# Nanobody mutations at the surface of a DUF1353 protein

The starting design is a 113-residue nanobody with no reliably predicted way of sitting on its target, a DUF1353 domain-containing protein from Halomonadaceae. All structures and outcomes here are computed, and none has been checked by experiment.

Target sequence: MEYGEFVGEVVTTWLVERESRDRLMRLEADFIYRDPQGREWLAPKGRTVNGASIPSFLWGPVFGSPYLGNFRRASVVHDIAEEDRERSSRDVHRMFFYAMRCDDTEPWLAGVIYAAVRVFGEKWGTPQSVAMPPTQDNIAAFLEMVHSSEFTGKDALDDLDSLLEDFMGRRMER

Starting binder sequence: DVQLQASGGGSVQAGGSLRLSCVASQNVSTFFFMGWYRQVPGSQRERVALIHGDLTLYAGSVEGRFTISRDNAKNSIYLQMNNLKPEDSAVYYCRAFLGRTYWGQGTQVTVSS

Predicted complex (target, then binder):
């Protein structure tokens, strides 16, 4: 499969009595994503997810548009993988891109979400990565970069990674 | 195809106000973001203001004086420009992004001292 496959279904118990905008949900069954390299990414029964791995400045337009919303399964496995940190942050975020594409998230949107978690997300397991603080100036520069013809013209993950590494290197040196 | 039509430019004296409008041919809530850019002859186009969901961002030179807003019912975004200065004189363009970039026609703003 070009973008892998999901195994099982996302079955959750909504924790309604604790509804304080935490959006906590407990998985009632195992849920698995198999990536294009054959790796399994398990979201086991009994774990809780809250959808917090996507940077907050994307939540409004990303979740409220008719062109968005089919990456929720990818978010489940990404949240668990980010909490567990059994694989590097680079591998976790690259898996997230493939999982979103597996569920037919539009390529440009999957690219923007991937770029946001690479740039602003916590880093582990890679020596050259430092999280970019989500200041107004850094968010503006990021949004300008994802609008550029350099970004929108790329459709391979390795090409996106090269552009994102250049972007982060230039901003962190300033 | 997406069409953007900008209007509202004109001449004003320093300290004055103008309101720019950009009407889109489709619902403006469907774009990932929209914004206002400006260009003076001989320079590159620069970002003035950007709206992305509920997030608004401004160039430092206009913060506190300019306000970007969106009206979904009218398929429009606006730029309210207050306390205008001669250095705000430029051609102003609206921009929309949804997987690719769309530009409106420019509207001239001229601020005289």
């Amino acid at each position: 499969m070009e973008y892998g496959e999901f195994v099982g279904e996302v079955v959750t118990t909504w924790l309604v009595e604790r509804e304080s905008r935490d959006r906590l949900m407990r998985l009632e069954a195992d849920f698995i994503y198999r990536d294009p390299q054959g790796r399994e990414w398990l979201a086991p029964k009994g774990r809780t997810v809250n959808g917090a791995s996507i940077p907050s400045f994307l939540w409004g337009p990303v979740f409220g548009s008719p062109y968005l919303g089919n990456f929720r399964r990818a978010s489940v496995v990404h949240d668990i993988a980010e909490e567990d940190r059994e694989r590097s942050s680079r591998d976790v975020h690259r898996m997230f891109f493939y999982a979103m594409r597996c569920d037919d998230t539009e390529p440009w949107l999957a690219g923007v979400i991937y770029a946001a978690v690479r740039v602003f997300g916590e880093k582990w397991g890679t020596p050259q990565s430092v999280a970019m603080p989500p200041t107004q100036d850094n968010i503006a520069a990021f949004l300008e970069m994802v609008h550029s013809s350099e970004f929108t013209g790329k459709d391979a993950l390795d090409d996106l990674d090269s552009l994102l590494e250049d972007f982060m290197g230039r901003r962190m040196e300033r | 195809d997406v069409q953007l039509q900008a209007s509202g430019g004109g001449s004003v004296q320093a300290g004055g106000s103008l309101r720019l409008s950009c009407v889109a041919s489709q619902n403006v809530s469907t774009f990932f973001f929209m914004g206002w850019y400006r260009q003076v002859p001989g320079s590159q186009r620069e970002r003035v203001a950007l709206i992305h969901g509920d997030l608004t961002l401004y160039a430092g030179s206009v913060e506190g004086r300019f306000t970007i807003s969106r009206d979904n019912a009218k398929n429009s975004i606006y730029l309210q420009m207050n306390n205008l200065k001669p250095e705000d004189s430029a051609v102003y363009y609206c921009r929309a992004f949804l997987g690719r970039t769309y530009w409106g026609q420019g509207t001239q703003v001229t601020v005289s001292s």

Numbering runs sequentially along each chain rather than by an antibody scheme. Each round mutates the template, the best binder so far, whose binding loops are CDR1, CDR2 and CDR3.

## Round 1

Is leucine in place of Phe33, with methionine in place of Leu57, an upgrade?

Result: Yes, a large predicted upgrade, and it becomes the template. A credible pose appears, with Leu33 in CDR1 against the target's Leu143 and His147, and Met57 in CDR2 against its Ile139, Ala140 and Leu143. Both nonpolar side chains plausibly suit this largely hydrophobic helical face, but neither can be credited alone.

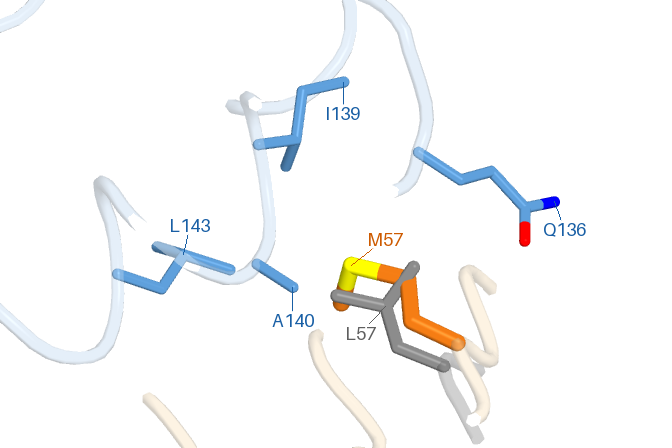
Methionine (orange) in place of Leu57 (gray), with target Gln136, Ile139, Ala140 and Leu143 in blue. The close-ups each come from a single predicted structure, whose polar contacts are dashed; a bond that most other predictions lack is treated as absent in the text.

## Round 2

True or false: lysine in place of Thr30, with asparagine in place of Arg95, would cost some binding.

Result: False; predicted binding is about the same, and the template stays. In CDR1, Lys30 grazes target Val62, where threonine had no lasting contact. In CDR3, Arg95 hydrogen-bonds to the backbone of target His147; Asn95 also bonds to that residue and rests against it, which may make the exchange even.

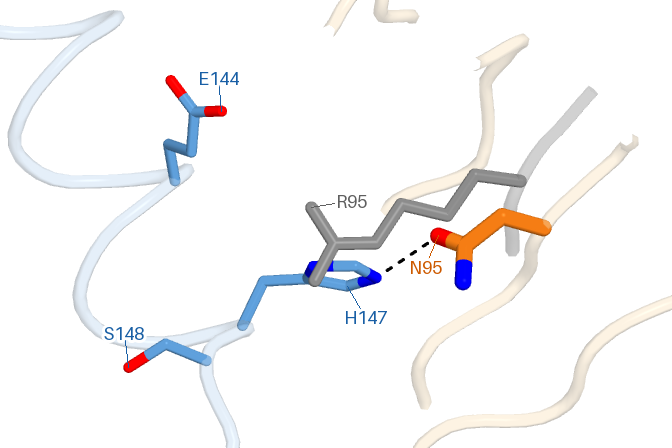
Asparagine in place of Arg95, with target Glu144, His147 and Ser148.

## Round 3

The budget covers only variants that improve binding. Does serine in place of Thr30, with alanine in place of Gly53, qualify?

Result: It doesn't; predicted binding goes down. Ser30 brushes target Val62, and Ala53 in CDR2 adds a faint contact with target Gly60 to glycine's with Pro61. These small changes do not explain the loss, though the loop may need glycine's backbone freedom.

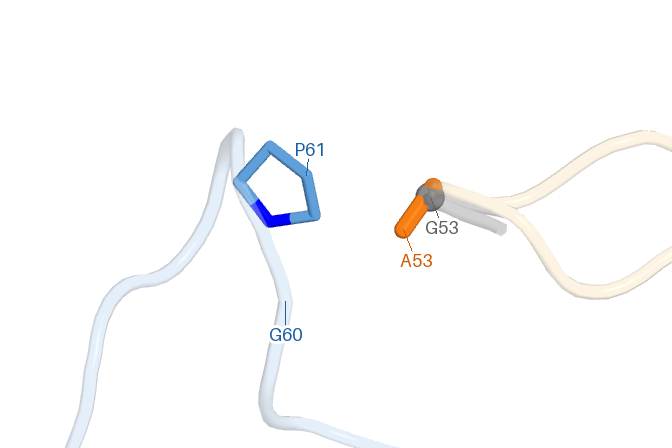
Alanine in place of Gly53, with target Gly60 and Pro61.

## Round 4

Does leucine in place of Gly99 tend to improve or spoil binding?

Result: It is predicted to spoil it. Gly99 in CDR3 only skims target Trp108, yet with leucine the binder has no dependable pose. A bulky side chain may crowd the loop or restrict its turn.

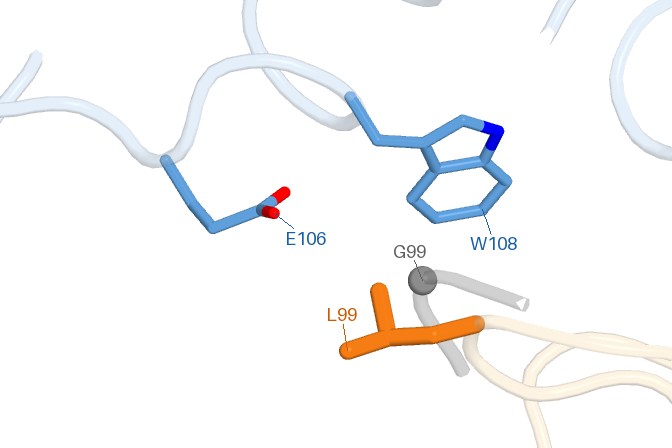
Leucine in place of Gly99, with target Glu106 and Trp108.

## Round 5

Is tyrosine in place of Phe97, with tryptophan in place of Leu98, an upgrade?

Result: No, more of a predicted sidegrade, so the template stands. Both CDR3 positions stay against target Trp108. Tyr97 trades the target's His147 and Thr152 for Val146, Glu150 and a hydrogen bond to the Phe151 backbone. Elsewhere, binder Tyr37 and Arg95 gain bonds to target His147, while Met57 leaves target Ile139. Gains and losses appear to cancel.

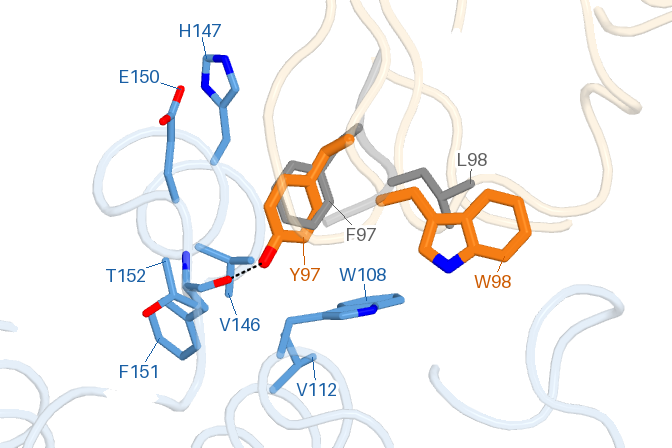
Tyrosine in place of Phe97 and tryptophan in place of Leu98, with target Trp108, Val146, His147 and Phe151.

## Round 6

True or false: valine in place of Leu33 would cost some binding.

Result: False; it gains predicted binding and becomes the template. Valine keeps leucine's contact with target His147 but gives up Leu143. Losing a contact does not explain a gain; perhaps the shorter side chain lets neighboring residues settle better.

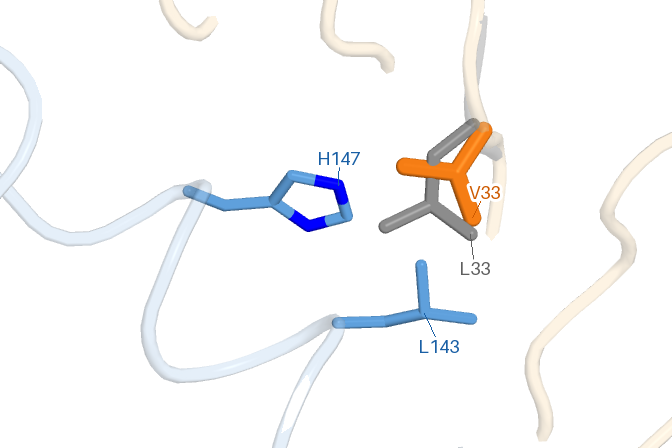
Valine in place of Leu33, with target Leu143 and His147.

## Round 7

If only improvements are affordable, does proline in place of Phe31, with lysine in place of Arg95, qualify?

Result: It doesn't; computed binding falls sharply. In this template Arg95 forms a salt bridge with target Glu144 and also engages His147. Lysine, despite the same charge, holds neither. Pro31 grazes target Val62 as phenylalanine did, but neighboring Phe32 loses the target's Leu58, Phe63 and Trp108. Lysine's shorter reach or proline's rigidity could be responsible.

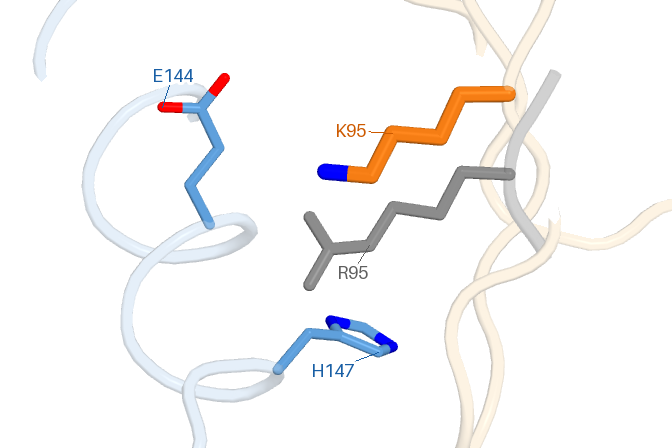
Lysine in place of Arg95, with target Glu144 and His147.

## Round 8

Would leucine in place of Ser29, with methionine in place of Leu98, improve or spoil binding?

Result: It is expected to spoil it badly. Position 29 in CDR1 loses its light touch on target Val62, and position 98 moves from target Trp108 to His147 as the binder shifts. Binder Arg47 gains a salt bridge with target Asp137, but Phe32 leaves the target's Leu58, Phe63 and Trp108. The lost hydrophobic packing probably outweighs the gains.

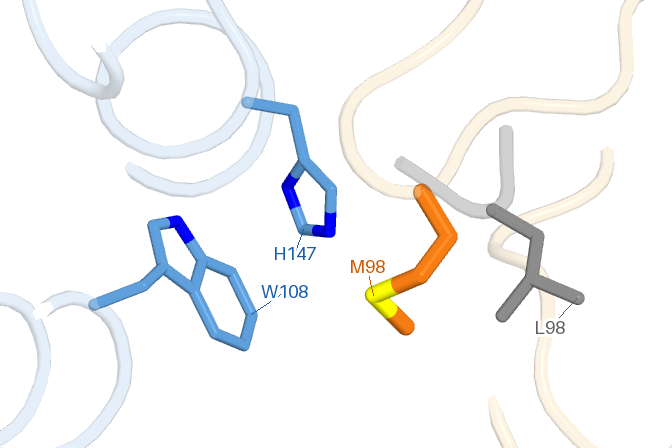
Methionine in place of Leu98, with target Trp108 and His147 and the old binder overlaid on the new pose.

## Round 9

Is arginine in place of Ser29, with leucine in place of Phe97, an upgrade?

Result: No, a modelled sidegrade, and neither mutation is kept. Arg29 finds no stable partner. Leu97 keeps target His147 while exchanging Trp108 and Thr152 for Glu144. Binder Arg47 pairs with target Asp137, possibly offsetting Phe32's departure from target Leu58 and Val112.

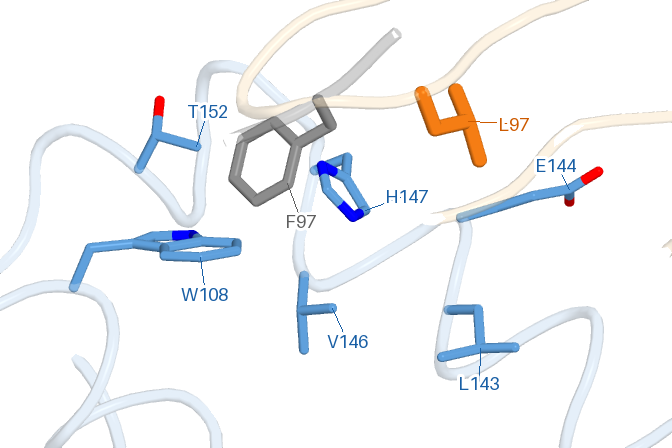
Leucine in place of Phe97, with target Trp108, Glu144, His147 and Thr152.

## Round 10

True or false: histidine in place of Val33, with tyrosine in place of His52, would cost some binding.

Result: True, much predicted binding is lost, and no convincing pose remains. In the template, Val33 meets target His147, while His52 in CDR2 lies against target Phe57 and Leu143 and bonds to the Phe57 backbone. A polar ring may fit position 33 poorly, or tyrosine may break that bond; the causes cannot be separated.

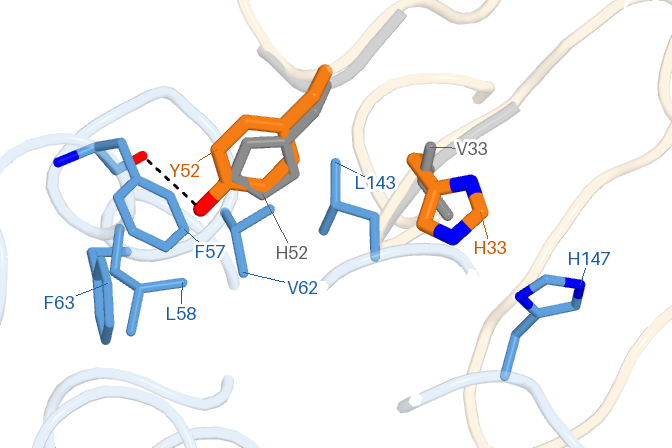
Histidine in place of Val33 and tyrosine in place of His52, with target Phe57, Leu58, Leu143 and His147.

## Round 11

With funds only for better binders, does asparagine in place of Gly53, with aspartate in place of Gly99, qualify?

Result: It doesn't; modelled binding drops. Asn53 bonds to the backbone of target Trp59 and presses against Gly60 and Pro61, but binder His52 stops packing against target Phe57. Asp99 loses glycine's faint contacts with target Trp108 and Thr152. As in rounds 3 and 4, replacing glycine may strain a loop.

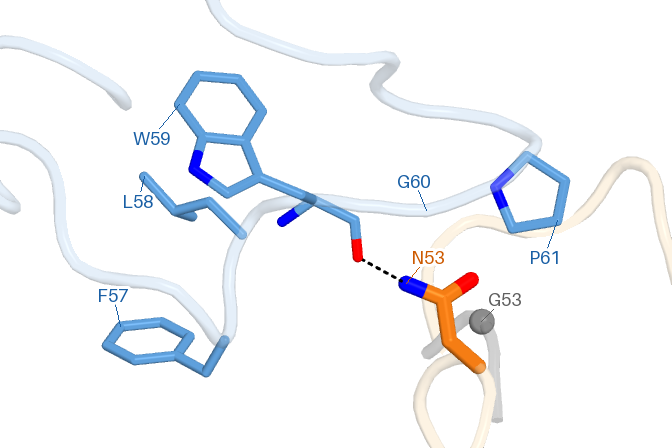
Asparagine in place of Gly53, with target Phe57, Trp59, Gly60 and Pro61.

## Round 12

Does tryptophan in place of His52, with leucine in place of Phe97, tend to improve or spoil binding?

Result: It is predicted to improve it, and both mutations enter the template. Trp52 leaves target Phe57 and spans Leu58, Trp108, Leu143 and His147, hydrogen-bonding to the last. Its broad ring and NH group seem suited to this nonpolar patch edged by histidine. Leu97 again sits on target Glu144 and His147.

The binder repositions: Phe31's backbone bonds to target His147 and Arg47 pairs with target Asp137, while Phe32 gives up target Leu58, Phe63 and Trp108. Round 9's tie hints that tryptophan matters more than leucine, but no variant isolates it.

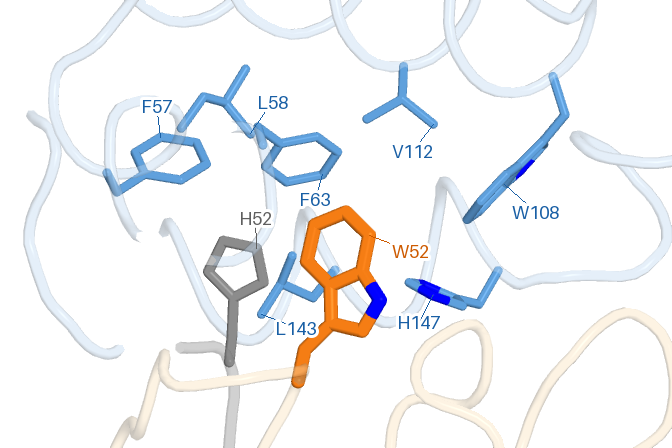
Tryptophan in place of His52, with target Phe57, Leu58, Trp108, Leu143 and His147.

## Round 13

Is asparagine in place of Leu98 an upgrade?

Result: No, a steep predicted downgrade. Leucine lies against target Trp108, whereas asparagine merely brushes His147. Binder Arg47 also loses its salt bridge to target Glu144. Since leucine and asparagine are similar in size, nonpolar cover for the tryptophan ring is probably what counts.

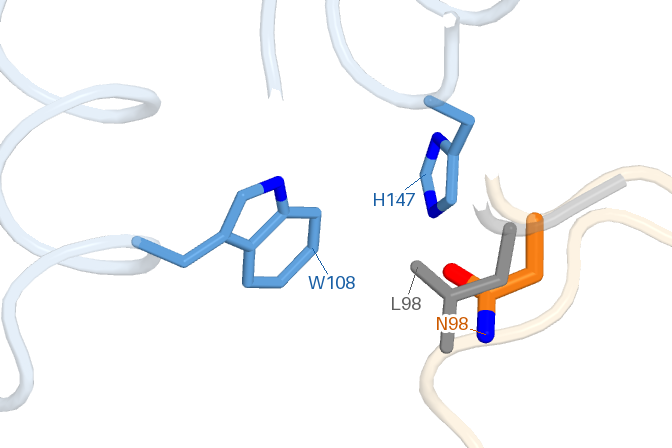
Asparagine in place of Leu98, with target Trp108 and His147.

## Round 14

True or false: proline in place of Leu50, with isoleucine in place of Leu55, would cost some binding.

Result: True, and the computed loss is large. In CDR2, Pro50 loses leucine's contact with target Ala140, and Ile55 keeps target Phe57 but drops Leu143. The salt bridge from Arg47 to target Glu144 also goes. Thinner hydrophobic packing, or a backbone distorted by proline, could account for this.

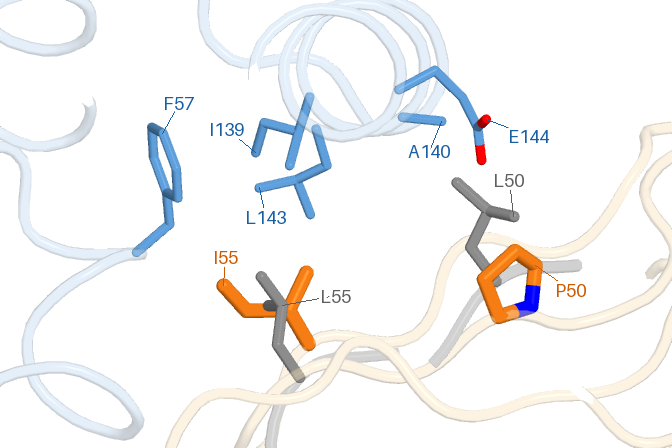
Proline in place of Leu50 and isoleucine in place of Leu55, with target Phe57, Ala140 and Leu143.

## Round 15

Only gains in binding fit the budget. Does glycine in place of Phe32 qualify?

Result: It doesn't; predicted binding goes far down. Phe32 now only grazes target His147, and glycine has no lasting contact. Binder Leu55 also slips off target Leu143. These losses hardly explain so large a drop; the ring may support CDR1's shape.

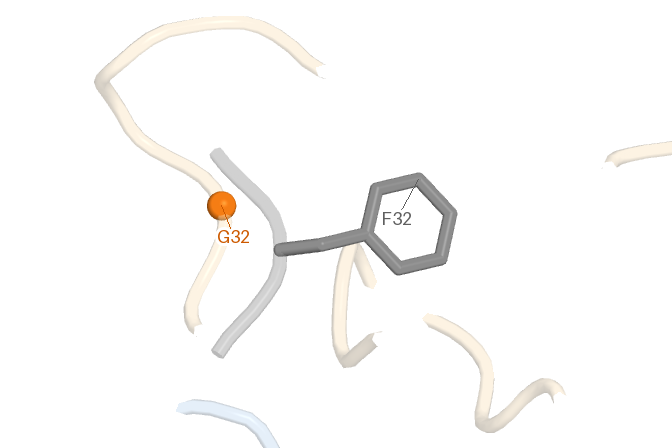
Glycine in place of Phe32, with no target residue near enough to draw.

## Round 16

Would asparagine in place of Asp54, with alanine in place of Gly99, improve or spoil binding?

Result: It is expected to spoil it severely. Asn54 in CDR2 reaches target Gly60, where aspartate had no partner, and Ala99 keeps glycine's backbone hydrogen bonds to target His147 and Ser149. The damage seems indirect: Trp52 loses its bond to target His147, Leu55 its contact with target Leu143, and Arg47 its packing against target Glu144.

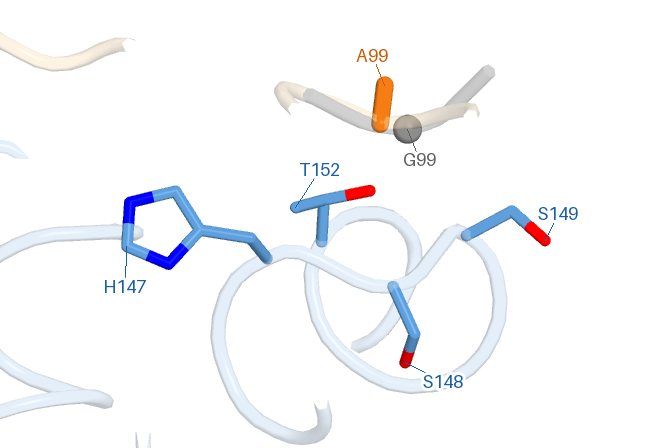
Alanine in place of Gly99, with target His147, Ser148, Ser149 and Thr152.

## Round 17

Is valine in place of Phe32, with methionine in place of Leu97, an upgrade?

Result: No, a computed downgrade. Val32 loses the light touch on target His147, while Met97 keeps His147 but leaves Glu144. As the binder moves, Trp52 trades target Trp108 for Phe57, and Phe31 loses its backbone bond to target His147. This partly undoes round 12's arrangement, which may explain the decline.

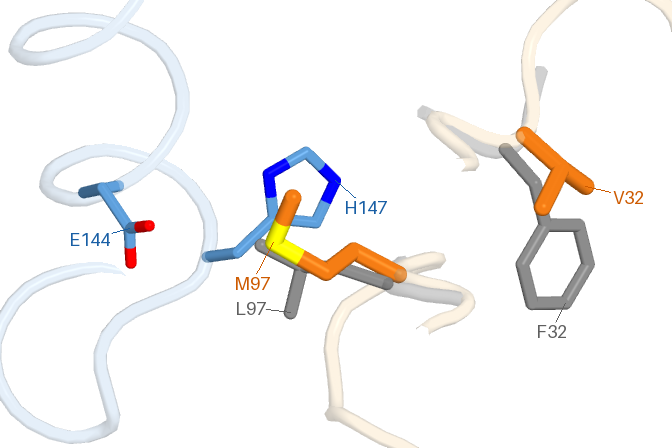
Valine in place of Phe32 and methionine in place of Leu97, with target Glu144 and His147 and the old binder overlaid on the new pose.

## Round 18

True or false: tyrosine in place of Phe31, with histidine in place of Arg95, would cost some binding.

Result: True, a great deal of predicted binding is lost. Tyr31 preserves phenylalanine's contacts with target Trp108 and His147. His95, shorter and mostly uncharged, loses the salt bridge to target Glu144, and binder Leu50 leaves target Ala140. The missing bridge is the likelier cause, though neither mutation is tested alone.

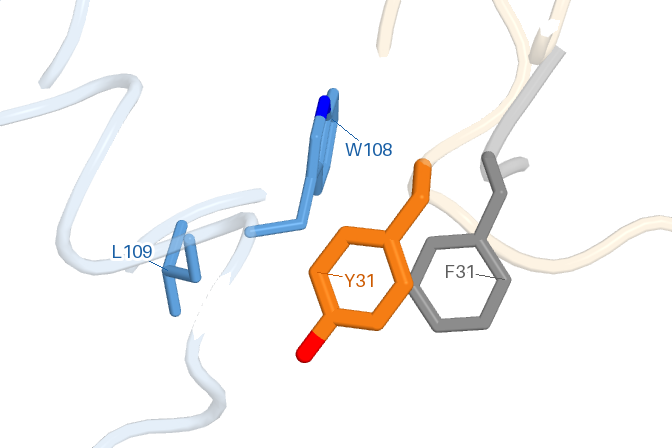
Tyrosine in place of Phe31, with target Trp108 and Leu109.

## The best design

The round 12 template is best overall, with a confidently modelled interface and far better predicted binding than the start. It carries valine in place of Phe33, tryptophan in place of His52, methionine in place of Leu57 and leucine in place of Phe97.

Final binder sequence: DVQLQASGGGSVQAGGSLRLSCVASQNVSTFFVMGWYRQVPGSQRERVALIWGDLTMYAGSVEGRFTISRDNAKNSIYLQMNNLKPEDSAVYYCRALLGRTYWGQGTQVTVSS

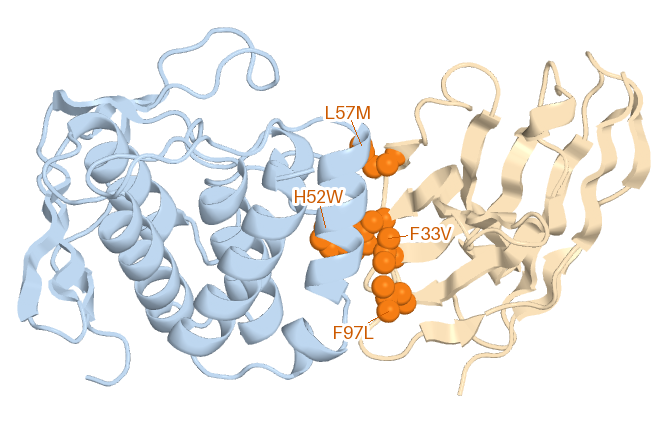
The whole final complex, with the target pale blue, the binder pale orange and side chains that differ from the start as orange spheres.

## What this target wants from a binder

The predictions favor nonpolar cover across the target's helical face from Gln136 to His147 and nearby Phe57, Leu58 and Trp108. On the binder, that means a broad tryptophan at 52, leucines at 50 and 55, methionine at 57, a compact valine at 33, and leucine at 98 against target Trp108. Position 97 appears more tolerant, accepting leucine or an aromatic ring.

They also favor long, positive side chains facing the target's acids: Arg47 pairs with target Asp137 and Glu144, and Arg95 with Glu144. Binder framework residues Tyr37 and Glu63 hydrogen-bond to target Glu144 and Gln136 respectively, while the backbones of Phe31 and Gly99 hold target His147.

The predictions argue most directly against asparagine at 98, glycine at 32 and leucine at 99. Paired mutations add caution about any replacement of Gly53 or Gly99, rings at 33, proline at 31 or 50, and lysine or histidine at 95, although asparagine there is tolerated in an early template. Even a residue that scarcely meets the target can matter greatly to predicted binding.